User: The target is a helix-turn-helix transcriptional regulator from Bacteroidales.

Target sequence: MMLRVQEICKQQGITMQDLAKRMGVTYQALYAAVSGNPTIGKLGEIAKALGVGITDLLNEDKEENAITCPHCGKKIKLEKGE

Starting minibinder sequence: STLRRALRELEAMGRSILRKRMSLDDILFAAMPHIVSVHKASGSKKDLDAPMAKEERFFNRVAARYKKGEISYTQMVNILVSNHAKRLRDIVN

Modelled complex:
């Protein structure tokens, strides 16, 4: 699993170093959490620091911006607005 | 041997960074597993926070020089790669 933390940081215009500072942890500690298997408590801390829900960190399907069409069952790809 | 392999992997990472024109944030993130591996391979089981903080400070100093226009992007990457290569040699020796 690769948490979507880096992506969310990029979307918010901050670095992973900035996130670590917000959380009061070292960059190494944040890196270890993001690259490993963090506890639910750690996920909560990361989500809180980013202002998102824990599910936003874990759901890889949101990164594709796709939904399933209820009529045909095909995935409908949604582009993030620019 | 192990040192030679580690140096080849480091040089390959440097070439990949240059080819992809990776952002500073992405460079630091991608470098972390190599930095951690180097310090663990030295047999150090003590607090890794201090040496890792030192590596992050070095990265920030070099990145700041790039941002100020004192060095080019390529020079910055070469400096970062050269620092890690030196650390690899020092730990093995």

Model: All structures and binding changes discussed here are computed predictions, not laboratory measurements.

User: In the first trial, does Pro33→Gly in the binder improve or worsen binding?

Model: It improves predicted binding. Pro33, in the binder's second helix, rests against target Tyr31, which glycine only grazes. Binder Val36 now meets Tyr31, and the backbone of binder Asp49 hydrogen-bonds to target Gln28. Meanwhile, binder Phe29 loses its backbone hydrogen bond to target Tyr27, and binder Met32 leaves target Gln28. Removing proline may let the helix settle more comfortably. Gly33 joins the parent sequence, the best design so far, on which each trial builds.

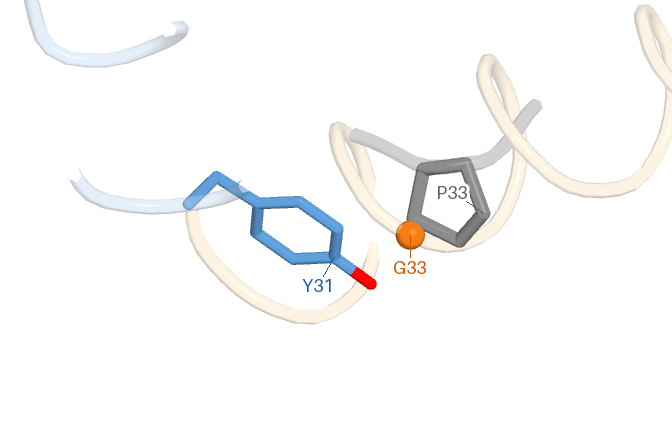
Pro33→Gly beside target Tyr31, with the old side chain gray, the new residue orange and the target's residues blue. Each close-up shows one of several predicted models, with close polar atoms joined by dashes; the text follows the consensus of the predictions, so the two can differ.

User: Where does Phe29→Tyr belong: stronger binder, weaker binder, or no change?

Model: A far weaker binder, by prediction. Phe29, on the binder's second helix, nestles among target residues including Gln6, Met16, Tyr31 and Val34. The tyrosine variant cannot be placed reliably. Its hydroxyl may point into a largely nonpolar patch without finding a partner.

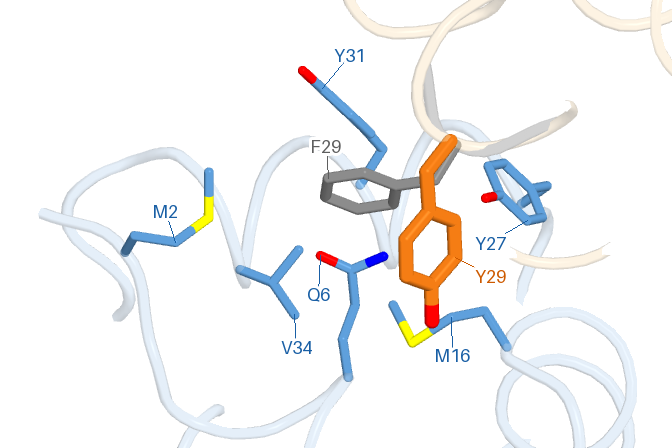
Phe29→Tyr overlaid on the parent's pose, with target Met2, Gln6, Met16, Tyr27, Tyr31 and Val34.

User: Would the binder bind better or worse after Leu28→Met?

Model: Much worse, the prediction suggests. Leu28, also in the second helix, lies against target Gln17 and Tyr27, whereas methionine leaves the binding arrangement uncertain. Both are hydrophobic, so leucine's compact, branched shape probably matters.

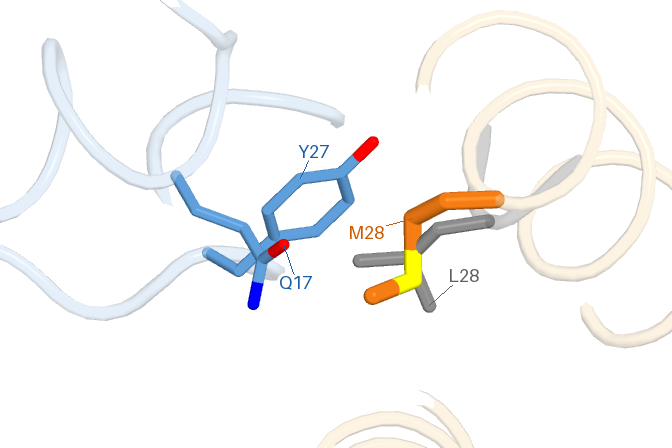
Leu28→Met with target Gln17 and Tyr27.

User: Is binding lower or higher after Asp26→Ser?

Model: Predicted binding is far lower. Asp26, in the binder's second helix, forms a salt bridge with target Lys10. No dependable complex emerges with serine, plausibly because a neutral side chain cannot supply that charge pairing.

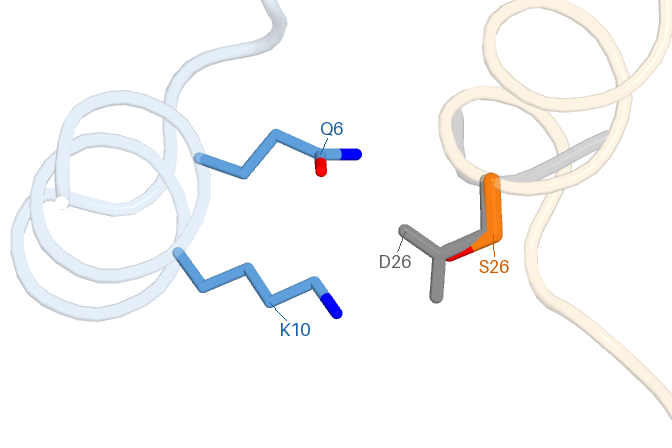
Asp26→Ser overlaid on the parent's pose, with target Gln6 and Lys10.

User: Which word fits binding after Asp49→Glu: stronger or weaker?

Model: Stronger, as modelled. Asp49, in the binder's third helix, hydrogen-bonds to target Gln28 through both backbone and side chain. Glutamate keeps the negative charge but gives up those bonds and only brushes target Thr26, so the contacts do not explain the gain. Glu49 joins Gly33 in the parent sequence.

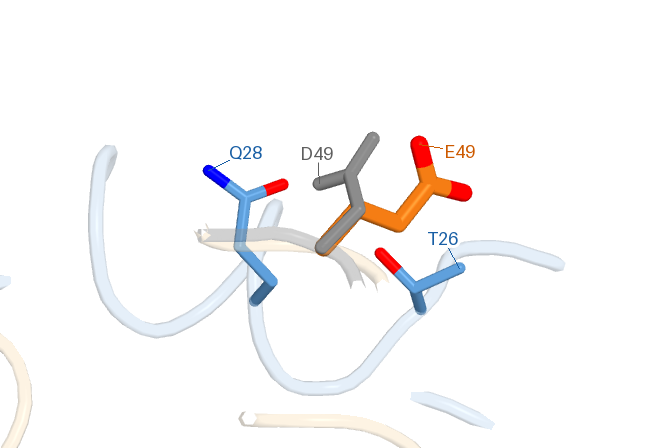
Asp49→Glu with target Thr26 and Gln28.

User: How does Glu56→Arg change affinity?

Model: It is predicted to lower it sharply. Glu56, on the binder's third helix, hydrogen-bonds to target Gln17, while the arginine variant has no convincing placement. Arginine is longer, positive and a hydrogen-bond donor, so it probably cannot take over glutamate's role as an acceptor.

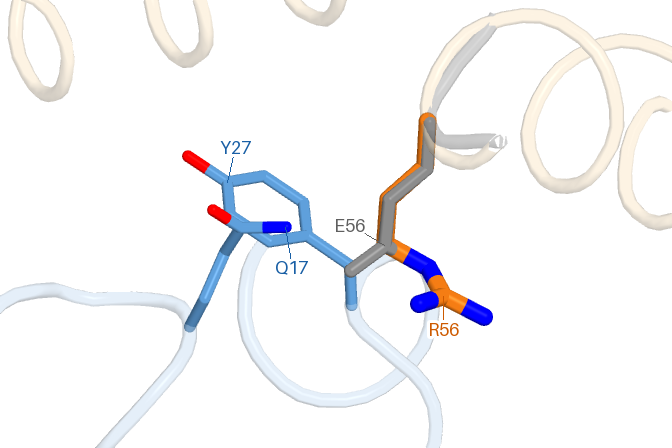
Glu56→Arg overlaid on the parent's pose, with target Gln17 and Tyr27.

User: Can you tell me whether Met32→Ile improves or worsens binding?

Model: It worsens computed binding. In the parent sequence, Met32 of the second helix leans on target Tyr27. Isoleucine touches both Tyr27 and target Tyr31, so the contacts alone do not account for the decline. Branching close to the backbone may suit this helix less well than methionine's flexible chain. Met32 stays.

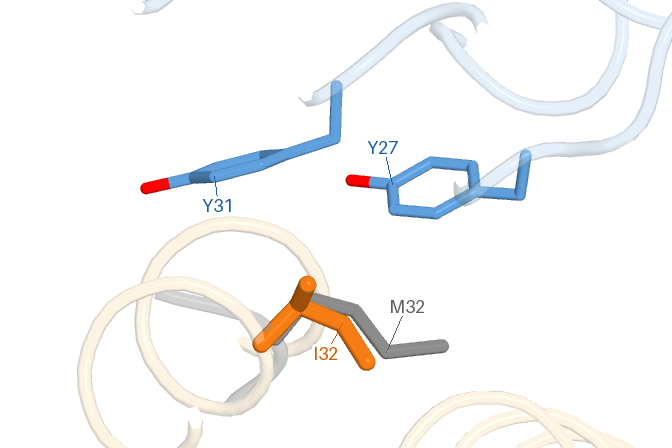
Met32→Ile with target Tyr27 and Tyr31.

User: How would you classify Phe29→Glu: stronger binder, weaker binder, or no change?

Model: A much weaker binder is expected. The parent's ring contacts target Gln6, Met16, Tyr31 and Val34, and with glutamate the complex is poorly defined. Losing the ring and burying a charge against mostly hydrophobic neighbours are both likely to be costly.

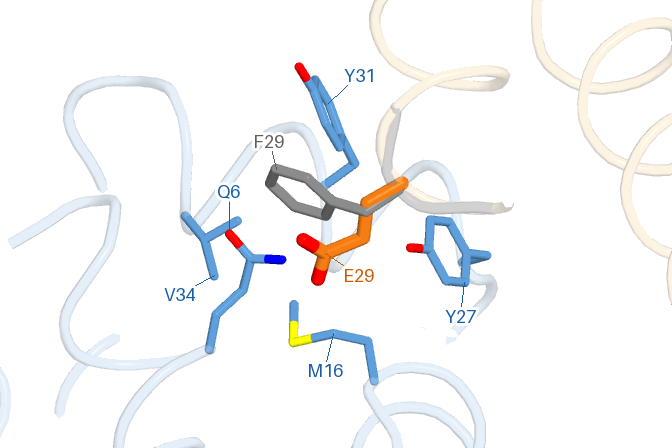
Phe29→Glu overlaid on the parent's pose, with target Gln6, Met16, Tyr27, Tyr31 and Val34.

User: Would binding be better or worse after Phe29→Asp?

Model: Far worse in the prediction, again without a trustworthy bound structure. Aspartate brings the same charge on a shorter side chain, and presumably cannot cover target Met16, Tyr31 and Val34 as phenylalanine does.

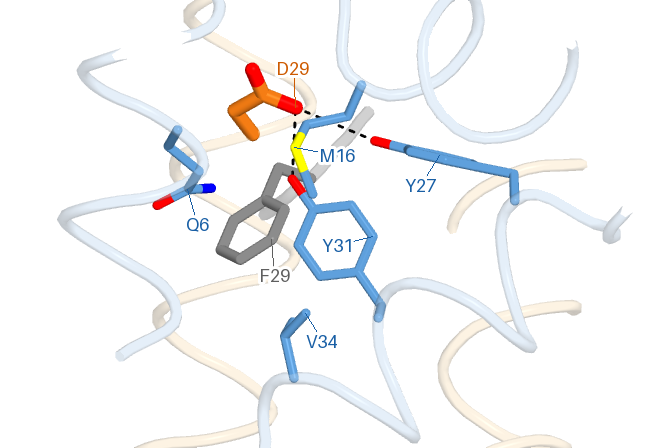
Phe29→Asp with target Gln6, Met16, Tyr27, Tyr31 and Val34.

User: Does Asp25→Tyr leave binding lower or higher?

Model: Much lower, as computed. Asp25, in the binder's second helix, sits against target Thr15 and Met16 and hydrogen-bonds to the Met16 backbone. A small carboxylate is well suited to an exposed backbone amide near the start of a target helix. Bulky tyrosine probably cannot reproduce that fit, and the variant's placement is unresolved.

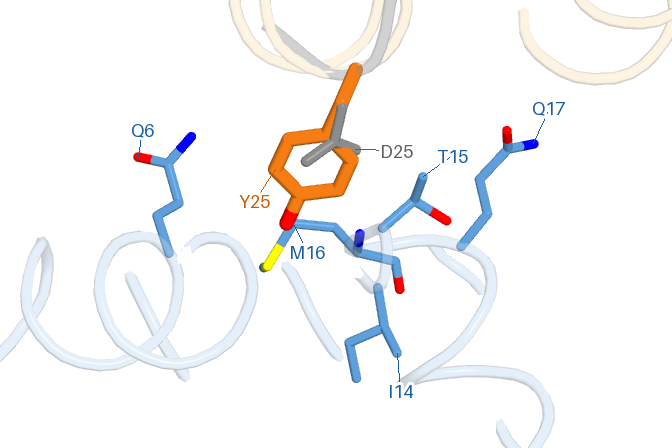
Asp25→Tyr overlaid on the parent's pose, with target Gln6, Ile14, Thr15, Met16 and Gln17.

User: Pick the word for the Glu56→Trp variant's binding: stronger or weaker?

Model: Weaker, by a wide predicted margin. Like glutamate, tryptophan hydrogen-bonds to target Gln17, and it adds contact with target Tyr27. However, binder Asp25 loses both its packing against target Met16 and its hydrogen bond to that backbone. Accommodating the large ring may shift the binder at the expense of that anchor, so Glu56 stays.

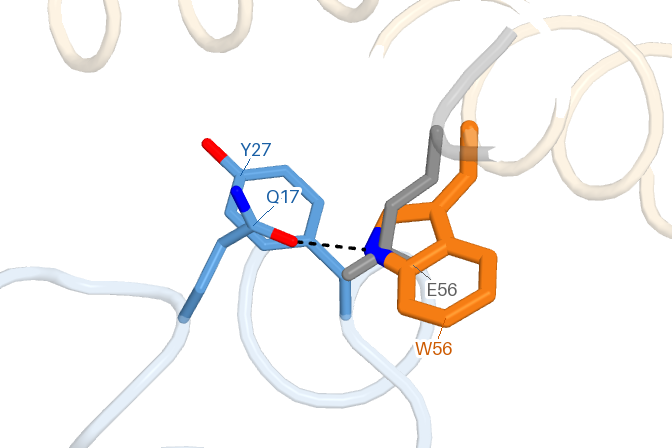
Glu56→Trp with target Gln17 and Tyr27.

User: What does Glu49→Tyr do to affinity?

Model: It greatly lowers the expected affinity. Binder Glu49 only skims target Thr26, yet the tyrosine variant finds no reliable docking arrangement. The contacts offer little explanation, though losing the charge or adding a bulky ring could be responsible.

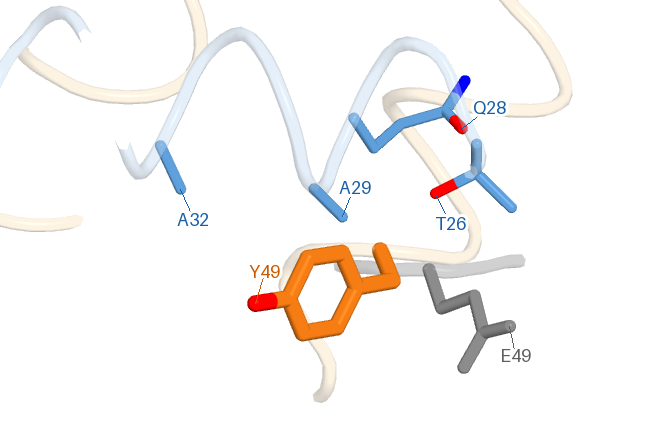
Glu49→Tyr with target Thr26, Gln28, Ala29 and Ala32.

User: Does the substitution Phe29→His improve or worsen binding?

Model: It worsens predicted binding severely. Histidine retains contact with target Gln6 and Tyr31 but loses target Met16 and Val34. Binder Asp26 gains a hydrogen bond to target Gln6, while binder Asp25 stops packing against Met16. The smaller, more polar ring seems to leave the hydrophobic patch underfilled.

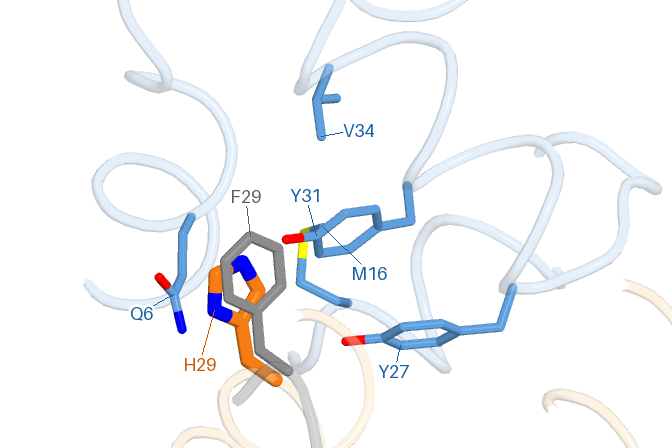
Phe29→His with target Gln6, Met16, Tyr27, Tyr31 and Val34.

User: Sort Gly33→Lys into a bin: stronger binder, weaker binder, or no change.

Model: A far weaker binder, as modelled. Binder Gly33 makes only glancing contact with target Tyr31, and lysine yields no credible complex. There may be too little room for a long, charged side chain where the helix passes that ring.

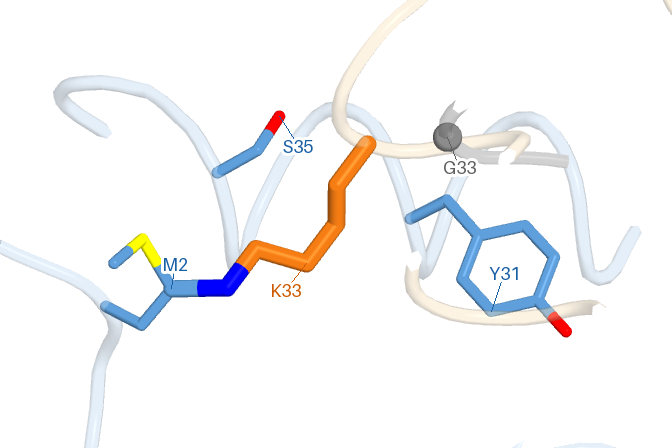
Gly33→Lys with target Met2, Tyr31 and Ser35.

User: Would the binder do better or worse with Leu28→Phe?

Model: It is expected to bind much worse. Leucine's fit against target Gln17 and Tyr27 gives way to an uncertain pose. Together with the methionine trial, this suggests that the site selects for shape as well as hydrophobicity.

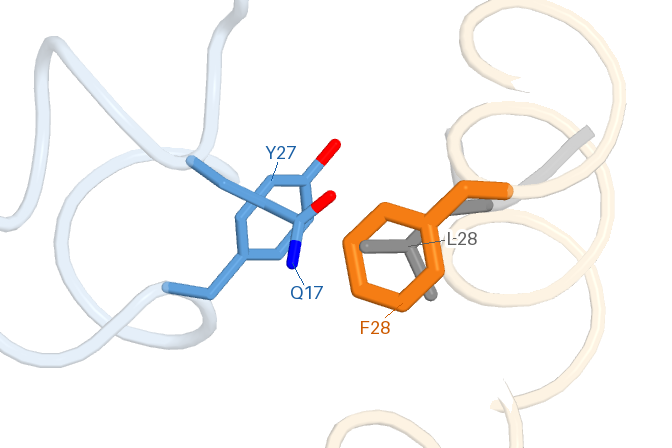
Leu28→Phe with target Gln17 and Tyr27.

User: Is binding lower or higher after Phe29→Trp?

Model: Higher, according to the prediction. Tryptophan keeps phenylalanine's contacts with target Gln6, Met16, Tyr31 and Val34, and adds a hydrogen bond to Gln6. It also reaches target Tyr27, and its backbone regains the hydrogen bond to that residue. The indole appears to combine broad hydrophobic coverage with a well-placed donor, which tyrosine and histidine may not manage here. Trp29 is carried forward.

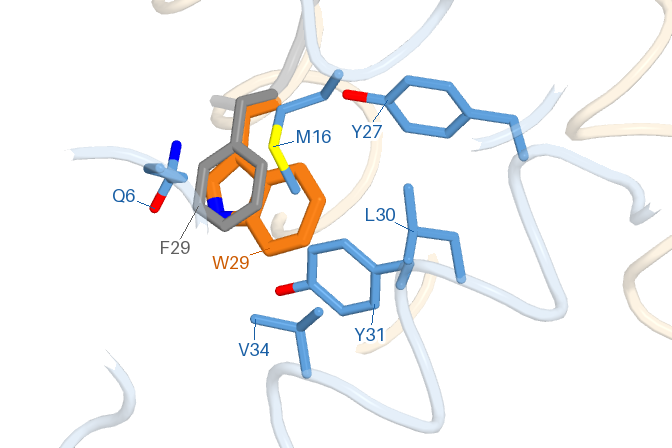
Phe29→Trp with target Gln6, Met16, Tyr27, Leu30, Tyr31 and Val34.

User: Which design ranks best overall?

Model: The one combining Pro33→Gly, Asp49→Glu and Phe29→Trp. Its predicted binding is far better than the starting design's, and its interface is modelled with confidence.

Final sequence: STLRRALRELEAMGRSILRKRMSLDDILWAAMGHIVSVHKASGSKKDLEAPMAKEERFFNRVAARYKKGEISYTQMVNILVSNHAKRLRDIVN

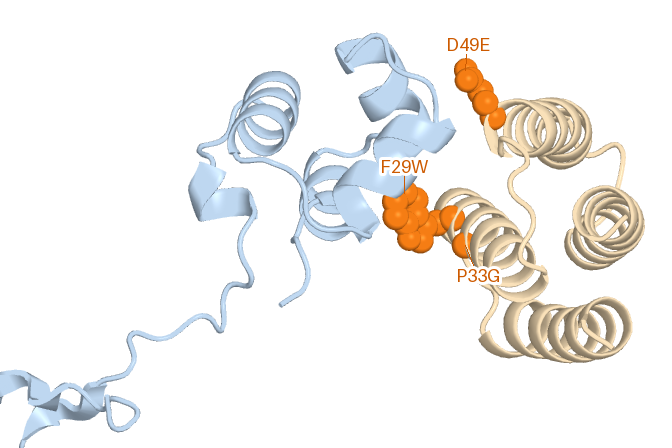
The whole final complex, with the target pale blue, the binder pale orange and the side chains that differ from the start as orange spheres.

User: What does this target want from a binder?

Model: The predictions favor a large, mostly nonpolar aromatic at binder position 29, covering target Met16, Tyr31 and Val34. Tryptophan, which also hydrogen-bonds to target Gln6, does best, followed by phenylalanine. Around it, they favor binder Leu28 against target Gln17 and Tyr27, flexible Met32 against target Tyr27 and Tyr31, and tiny glycine at position 33.

They also favor acidic binder residues around that core: Asp25 for the target's Met16 backbone, Asp26 for its Lys10, and Glu56 for its Gln17. Glutamate is preferred at binder position 49, for unclear reasons. Binder Val36, Met52 and Asn60 meet target Tyr31, Gln28 and Gln17 respectively, though no trial tests them.

The substitutions to avoid in the binder, by these predictions, are tyrosine, histidine or an acid at 29, methionine or phenylalanine at 28, isoleucine at 32, and proline or lysine at 33. Every tested replacement of an acidic side chain with a neutral or positive one is also strongly disfavored.